# Mutating a nanobody against a bacterial sulfur carrier

The target, the sulfur carrier subunit of molybdopterin synthase: MNLTIKYYAFLRDKAGVSSEVIDVDIRTAEELYNLLNEKYQFQIDKSQLRVAVNDEFVDFNTSLVGNDKVVFIPPVAGG

The starting nanobody: DVQLQASGGGSVQAGGSLRLSCVASQNVSRFNLQGWYRQVPGSQRERVALIFFGEIEYAGSVEGRFTISRDNAKNSIYLQMNNLKPEDSAVYYCRAVRGRGYWGQGTQVTVSS

This is the structural model for those sequences.
């Protein structure tokens, strides 16, 4: 499925981009985060982040579908 | 469950070549991330070569010497290791991730000077 991912703050710095579109075979926001964390070495536990899908905050166990926009939001204090 | 079977390790002299293979119980084109890690005793597993999001990344220490490849017909990925050095000696592990991640059993590579 195609997903649009947006990164802010130190996640953007680690990823080297503010946004990307990827084609992956995953089921949940948690699985997506685990994959991206392995790729970019964010080295932060998902419990310290919030995730939004299509502009709504959701649990990490939320299922994703094609063309979803997923935003990972780090702590408000910035890192 | 996905099972990964790594093979192709062995002993070679420095400057030599080996080709590692990893056969998956499922079609390898269905994984989001596939590749190879290695571990020397007393250290953490380190990333060697990965395929993900249609991109290939290599550890700096192996870039230009190792080539990762995929053969969908054989449900296999390979690591061609050329110009081997003693510091490449390690147990090499196959890695695959769809959502859940899987490890193969290691295969020993020993490079003698």
């Amino acid at each position: 499925m195609n997903l649009t991912i947006k990164y802010y703050a130190f996640l953007r710095d680690k990823a080297g981009v503010s946004s990307e579109v990827i084609d992956v075979d995953i089921r949940t926001a948690e699985e997506l985060y685990n994959l991206l964390n392995e790729k970019y070495q964010f080295q932060i536990d998902k419990s310290q982040l919030r995730v939004a899908v299509n502009d709504e905050f959701v649990d990490f166990n939320t299922s994703l579908v094609g063309n979803d926009k997923v935003v990972f939001i780090p702590p408000v204090a910035g890192g | 469950d996905v099972q990964l079977q790594a093979s192709g390790g062995g002993s070679v002299q420095a400057g030599g070549s080996l080709r590692l293979s990893c056969v998956a119980s499922q079609n390898v084109s269905r994984f989001n991330l596939q590749g190879w890690y290695r571990q020397v005793p007393g250290s953490q597993r380190e990333r060697v070569a990965l395929i993900f999001f249609g991109e290939i990344e290599y550890a700096g220490s192996v870039e230009g010497r190792f080539t990762i490849s995929r053969d969908n017909a054989k449900n296999s990925i390979y690591l061609q290791m050329n110009n081997l050095k003693p510091e490449d000696s390690a147990v090499y592990y196959c890695r695959a991730v769809r959502g859940r991640g899987y490890w193969g059993q290691g295969t020993q590579v020993t490079v003698s000077s």

The target site spans a strand (I22, D23, V24), loop residues (D25, I26, R27, Q41) and helical residues (E31, L35, L36, E38, K39). Numbering runs sequentially along each chain, and residues belong to the nanobody unless marked as the target's.

All structures and outcomes here are computed predictions, which real binding may not follow. The starting design, our first lead, has no reliable placement on the target.

## Round 1

Q: What does G99Y in CDR3 do?

A: It is expected to help, and is kept. Where glycine had no side chain, tyrosine lies against target D25, I26, R27 and E31 and hydrogen-bonds to that aspartate, plausibly anchoring the loop.

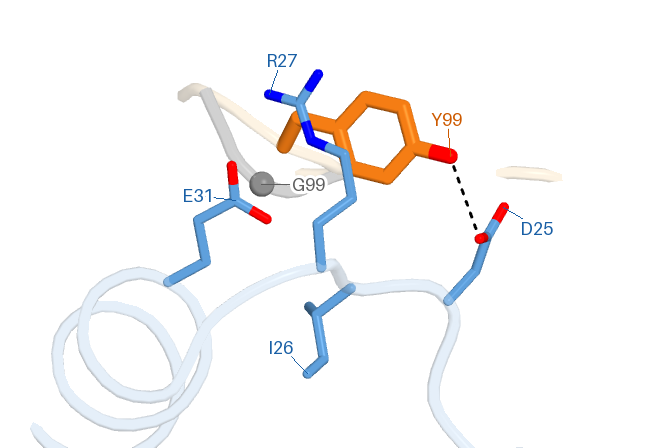
G99Y beside target D25, I26, R27 and E31, with the old residue gray, the new orange and the target's blue. In every panel, a dashed line is a polar contact in that particular model; only those that persist from model to model count as bonds in the text.

## Round 2

Q: How does N32H in CDR1 fare?

A: It is expected to hurt badly, so N32 stays. Asparagine touches target V24, D25 and L35 and hydrogen-bonds to the backbone of target D25. With the bulkier histidine, no dependable complex emerges.

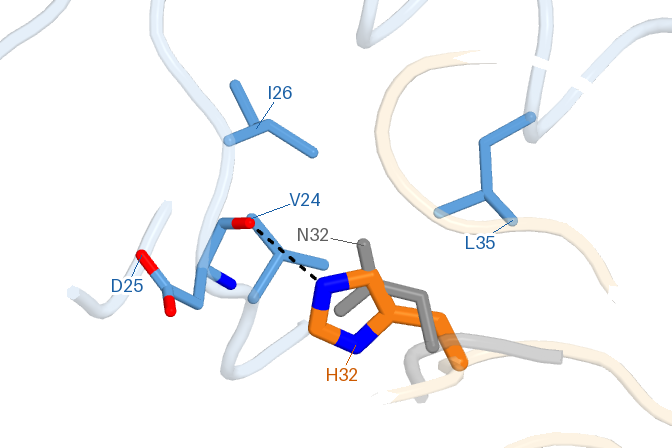
N32H near target V24, D25, I26 and L35.

## Round 3

Q: What about L33Y in CDR1?

A: This is expected to hurt greatly and is dropped. Leucine rests on target L35 and E38, where a larger ring may fit poorly. The variant's placement is uncertain.

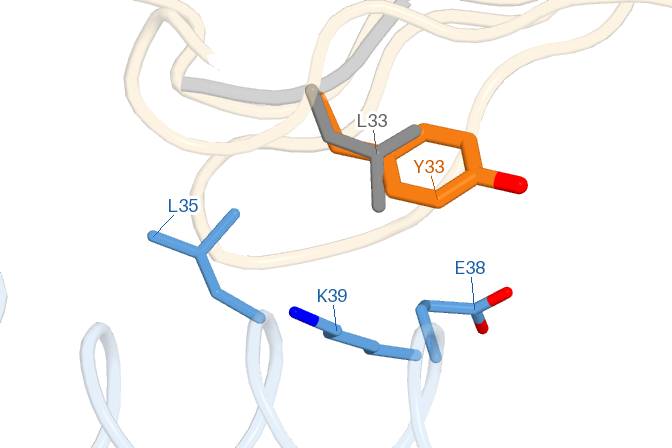
L33Y near target L35, E38 and K39.

## Round 4

Q: What follows from F53Q in CDR2?

A: Expected to help greatly, it joins the current lead. Phenylalanine lay against target I22, D23, V24 and L35, whereas glutamine only grazes the strand. Elsewhere, R47 gains a hydrogen bond to the backbone of target E38, and E57 a salt bridge with target K39. Removing the ring may let the nanobody settle better.

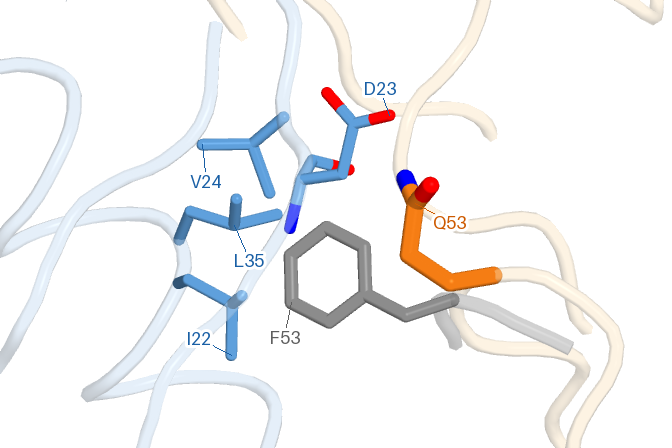
F53Q beside target I22, D23, V24 and L35.

## Round 5

Q: How does L33Y fare alongside E55D in CDR2?

A: The pair is expected to hurt and is set aside. Y33 still meets target E38, now joined by V97, but loses leucine's hydrophobic contact with target L35. The shorter D55 gives up a faint touch on target K39.

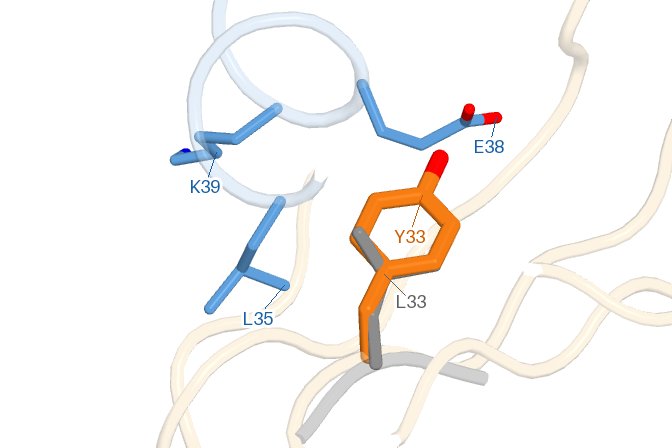
L33Y with target L35, E38 and K39.

## Round 6

Q: What happens with L33F, F52E, E55D and Y99W?

A: They are expected to hurt severely, leaving the current lead unchanged. No reliable complex is predicted. F52E puts a charge where a CDR2 ring met target V24, L35 and K39, a plausible cost that cannot be separated from the others.

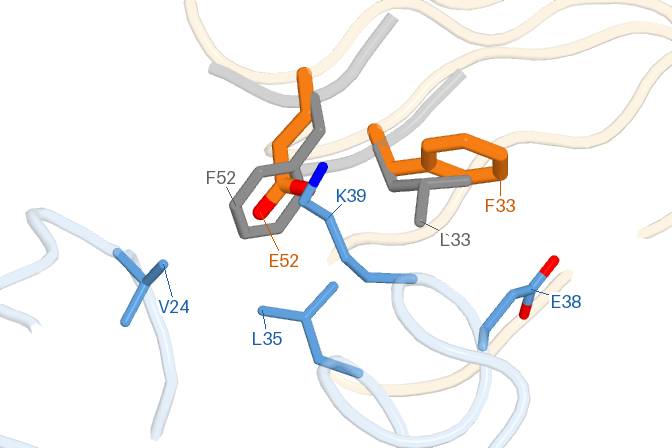
F52E and L33F, overlaid on the earlier design's pose, near target V24, L35, E38 and K39.

## Round 7

Q: What do L33G, L50Y, E57S and R95G do?

A: This set is expected to hurt greatly and is discarded. It removes the charges pairing E57 with target K39 and R95 with target E38, along with the L33 side chain. The placement becomes uncertain, with no single cause isolated.

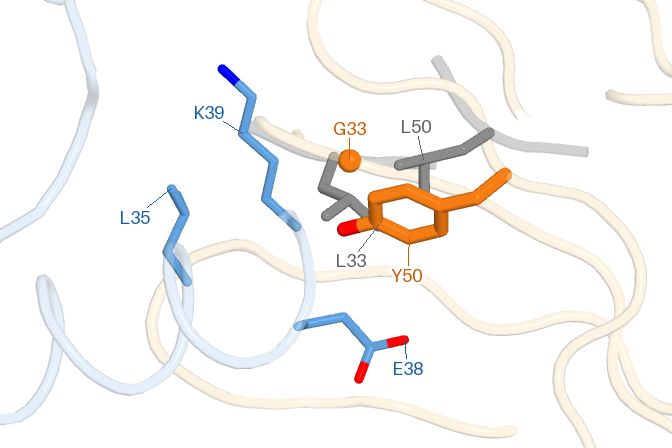
L33G and L50Y near target L35, E38 and K39.

## Round 8

Q: How do E55Y and Y99V compare with the current lead?

A: They are expected to hurt badly, and neither is kept. Valine reaches only target E31, losing tyrosine's hydrogen bond and its broad contact with the target loop. Position 55 still grazes target K39, but E57's salt bridge disappears.

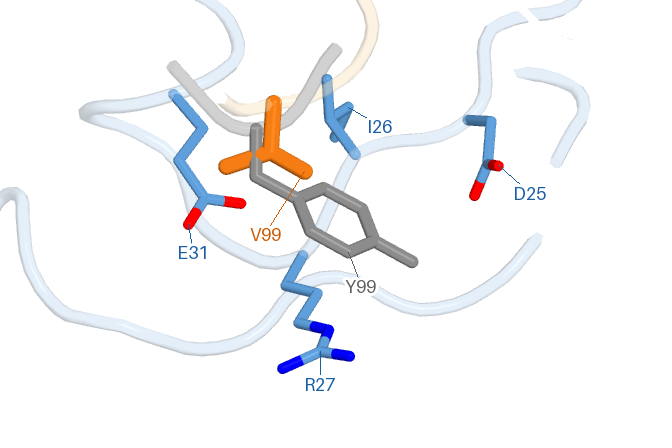
Y99V beside target D25, I26, R27 and E31.

## Round 9

Q: What comes of N32G, F52Y, E57R and R95Y?

A: Expected to hurt severely, they are dropped. The nanobody has no clear placement. E57R puts positive charge where target K39 had an acidic partner, and R95Y removes the charge facing target E38, though any of the mutations could contribute.

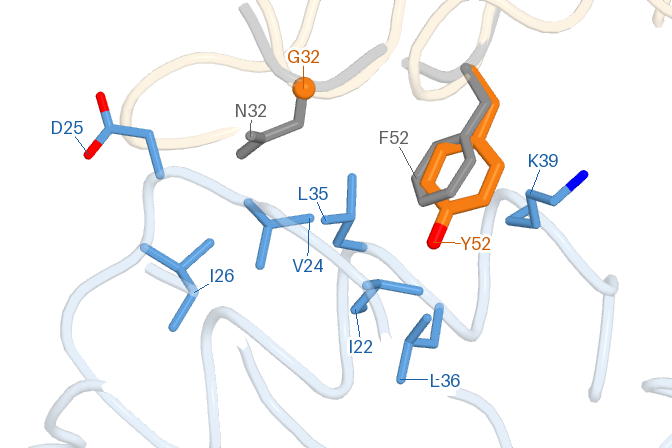
F52Y and N32G, overlaid on the earlier design's pose, with target residues including V24, D25, L35 and K39.

## Round 10

Q: What is the effect of L33A?

A: It is expected to hurt greatly, so leucine remains. Alanine hardly reaches target L35 and leaves target E38. V97 picks up the latter contact, apparently without making up for the missing bulk.

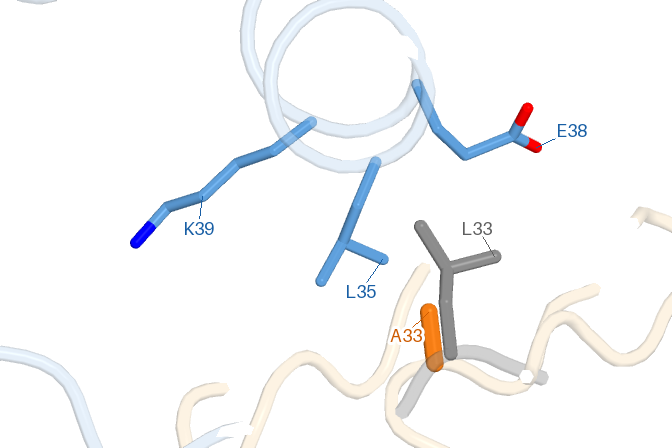
L33A near target L35, E38 and K39.

## Round 11

Q: What does R98Y in CDR3 do?

A: The mutation is expected to hurt badly and is not adopted. Tyrosine lies against target D25 and hydrogen-bonds to it, but arginine's salt bridge there is gone, and R95 loses its packing against target E38. Either loss may matter.

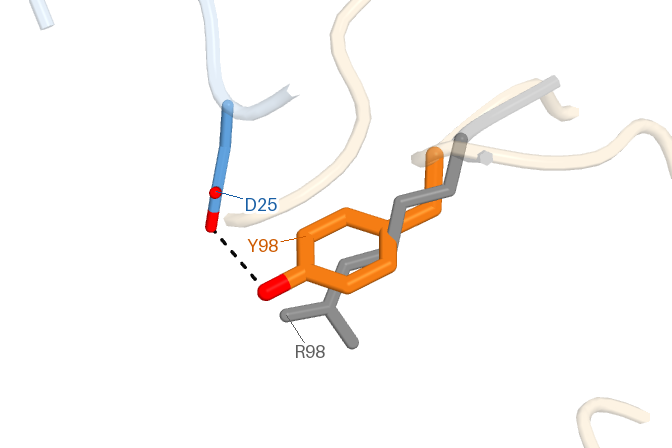
R98Y beside target D25.

## Round 12

Q: What about Q34L, E55Q, I56P and R98Y together?

A: They are expected to help, and all enter the current lead. Y98 again trades the salt bridge with target D25 for packing and a hydrogen bond. L34, Q55 and P56 make no lasting target contact. Q53 gains contact with target I22, while N32 stops packing against target D25. Since R98Y alone hurts, its companions probably act indirectly, perhaps by reshaping the loops.

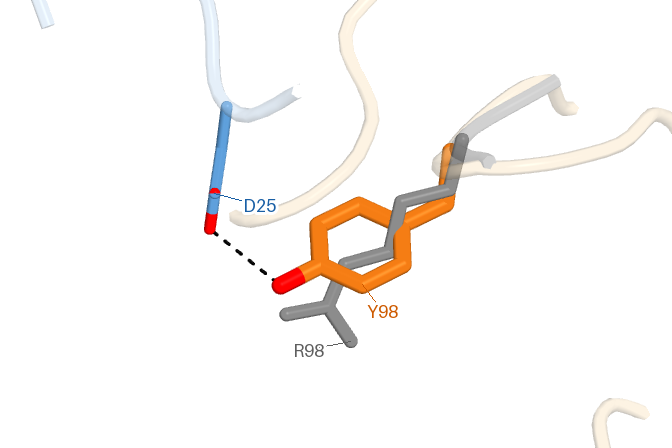
R98Y with target D25.

## Round 13

Q: How do F31M in CDR1 and Y58V in CDR2 fare?

A: The pair is expected to help and is carried forward. Neither position holds a target contact before or after, so the contacts do not explain the gain.

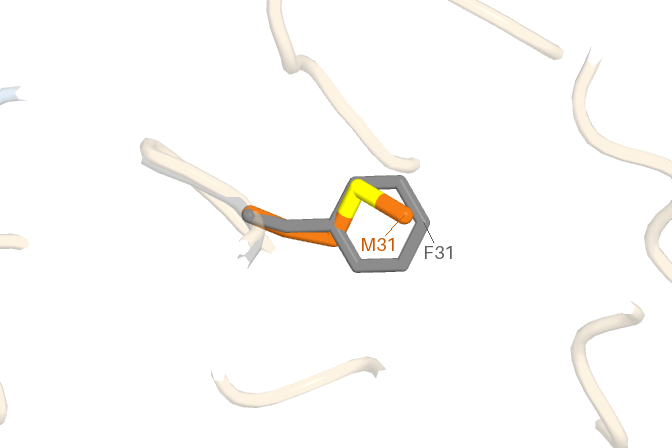
F31M, with no target residue near enough to draw.

## Round 14

Q: What follows from Y98P?

A: It is expected to hurt greatly, so Y98 stays. Proline only brushes target D25 and cannot supply tyrosine's hydrogen bond. N32 regains packing there, but R100 now lies near target R27, where the positive charges may repel.

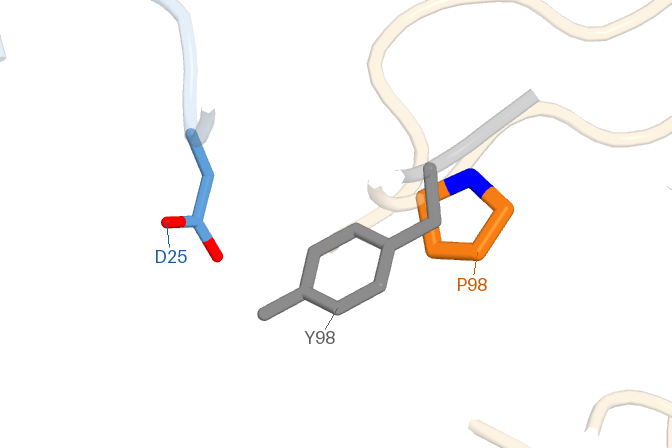
Y98P beside target D25.

## Round 15

Q: What do L50D, Q53S, Y98F and Y99E do?

A: Together they are expected to hurt severely, and none is kept. D50 gains a salt bridge with target K39, and S53 preserves the hydrogen bond to the backbone of target D23. However, F98 lacks the hydroxyl that bonded to target D25, and E99 replaces broad ring contact with negative charge near target E31. Y37 and R47 also lose their hydrogen bonds to target E38. These costs seem to outweigh the new bridge.

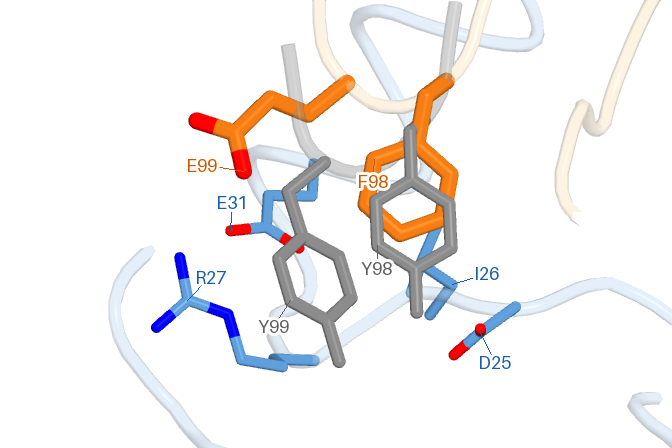
Y99E and Y98F near target D25, I26, R27 and E31.

## Round 16

Q: What happens with R30E, N32S, Q53F and Y99W?

A: The combination is expected to hurt badly, and the current lead stands. No trustworthy placement remains. Both N32 and Q53, which hydrogen-bond to the target backbone, are replaced, and Q53F reverses round 4, but individual effects are unresolved.

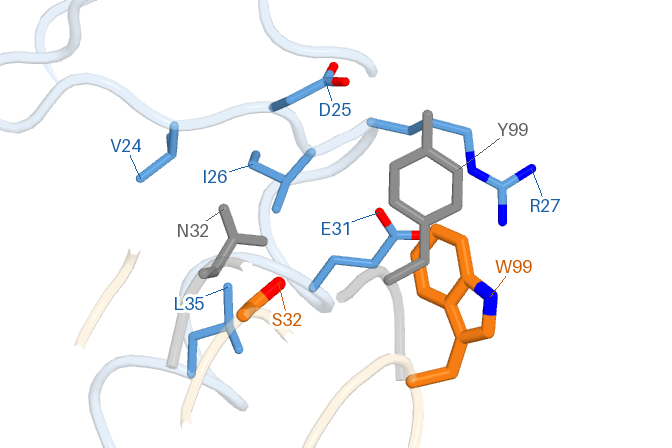
Y99W and N32S near target V24, D25, I26, R27, E31 and L35.

## Round 17

Q: How does Q53H fare?

A: It is expected to hurt, so glutamine is retained. Histidine keeps the contacts with target I22 and D23, including the backbone hydrogen bond. Neighbouring F52 loses touch with target I22, suggesting that the new ring disturbs nearby packing.

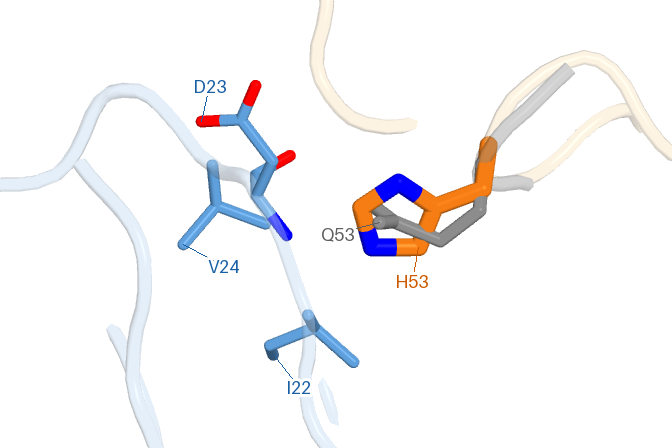
Q53H beside target I22, D23 and V24.

## Round 18

Q: What is the effect of L33P?

A: Expected to hurt greatly, it is discarded. Proline keeps leucine's contacts with target L35 and E38 but not K39. N32 loses target V24 and its backbone hydrogen bond, and F52 loses target I22. Proline may distort CDR1, at a cost that new contacts from V97 and Y99 do not offset.

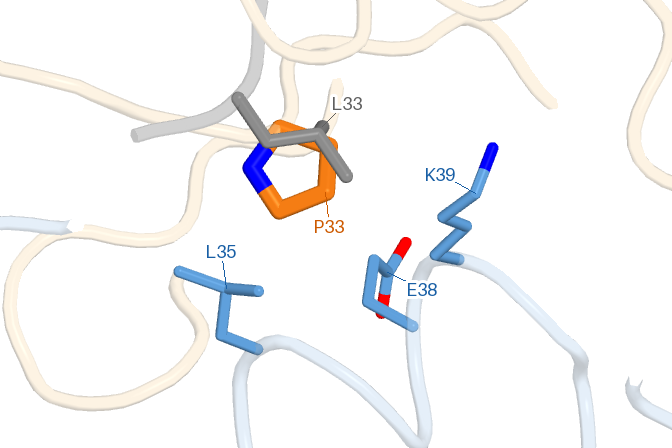
L33P near target L35, E38 and K39.

## Round 19

Q: What does N32H do in the current lead?

A: It is expected to hurt and is dropped. Unlike in round 2, the complex holds: histidine keeps asparagine's contacts and adds packing against target D25 and I26. But L33, L50 and F52 lose contact with target L35, K39 and I22 respectively, so the larger side chain may displace its neighbours.

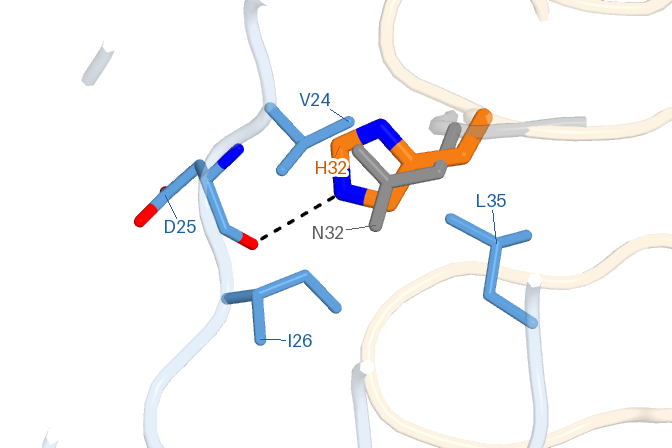
N32H with target V24, D25, I26 and L35.

## The resulting design

The best design comes from round 13 and is predicted to be far better than the start, with a confidently modelled interface. It carries F31M, Q34L, F53Q, E55Q, I56P, Y58V, R98Y and G99Y.

Its sequence: DVQLQASGGGSVQAGGSLRLSCVASQNVSRMNLLGWYRQVPGSQRERVALIFQGQPEVAGSVEGRFTISRDNAKNSIYLQMNNLKPEDSAVYYCRAVYYRGYWGQGTQVTVSS

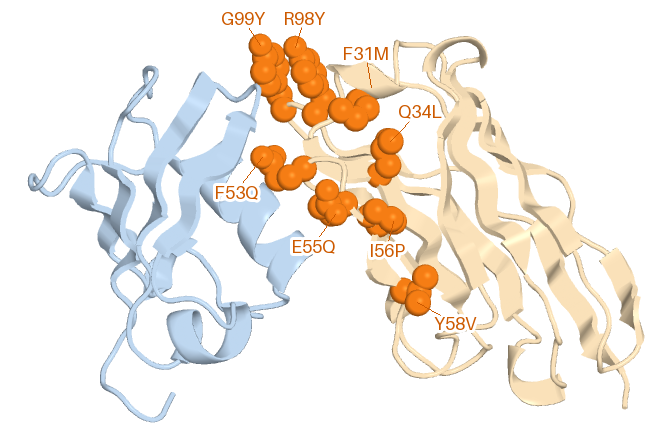
The final complex, with the target pale blue, the nanobody pale orange and the mutated side chains as orange spheres.

## What this target wants

Along the target's strand and loop, the predictions favor the amides N32 and Q53, which hydrogen-bond to its backbone, and a tyrosine at 99 covering target D25, I26, R27 and E31. Position 98 suits a hydrogen-bond donor facing target D25: arginine, or tyrosine when accompanied by the other round 12 mutations.

Around target L35 and K39, they favor hydrophobic packing from L33, L50, F52 and V97. Complementary charges border this patch, with E57 meeting target K39 and R95 meeting target E38, while framework Y37 and R47 add hydrogen bonds. Of these positions, only 33 is tested alone, and leucine beats every alternative tried.

The predictions argue against rings at 32 or 53, proline at 33 or 98, and like charges facing each other. They also favor judging the whole interface, since a side chain can gain contacts while its neighbours lose theirs.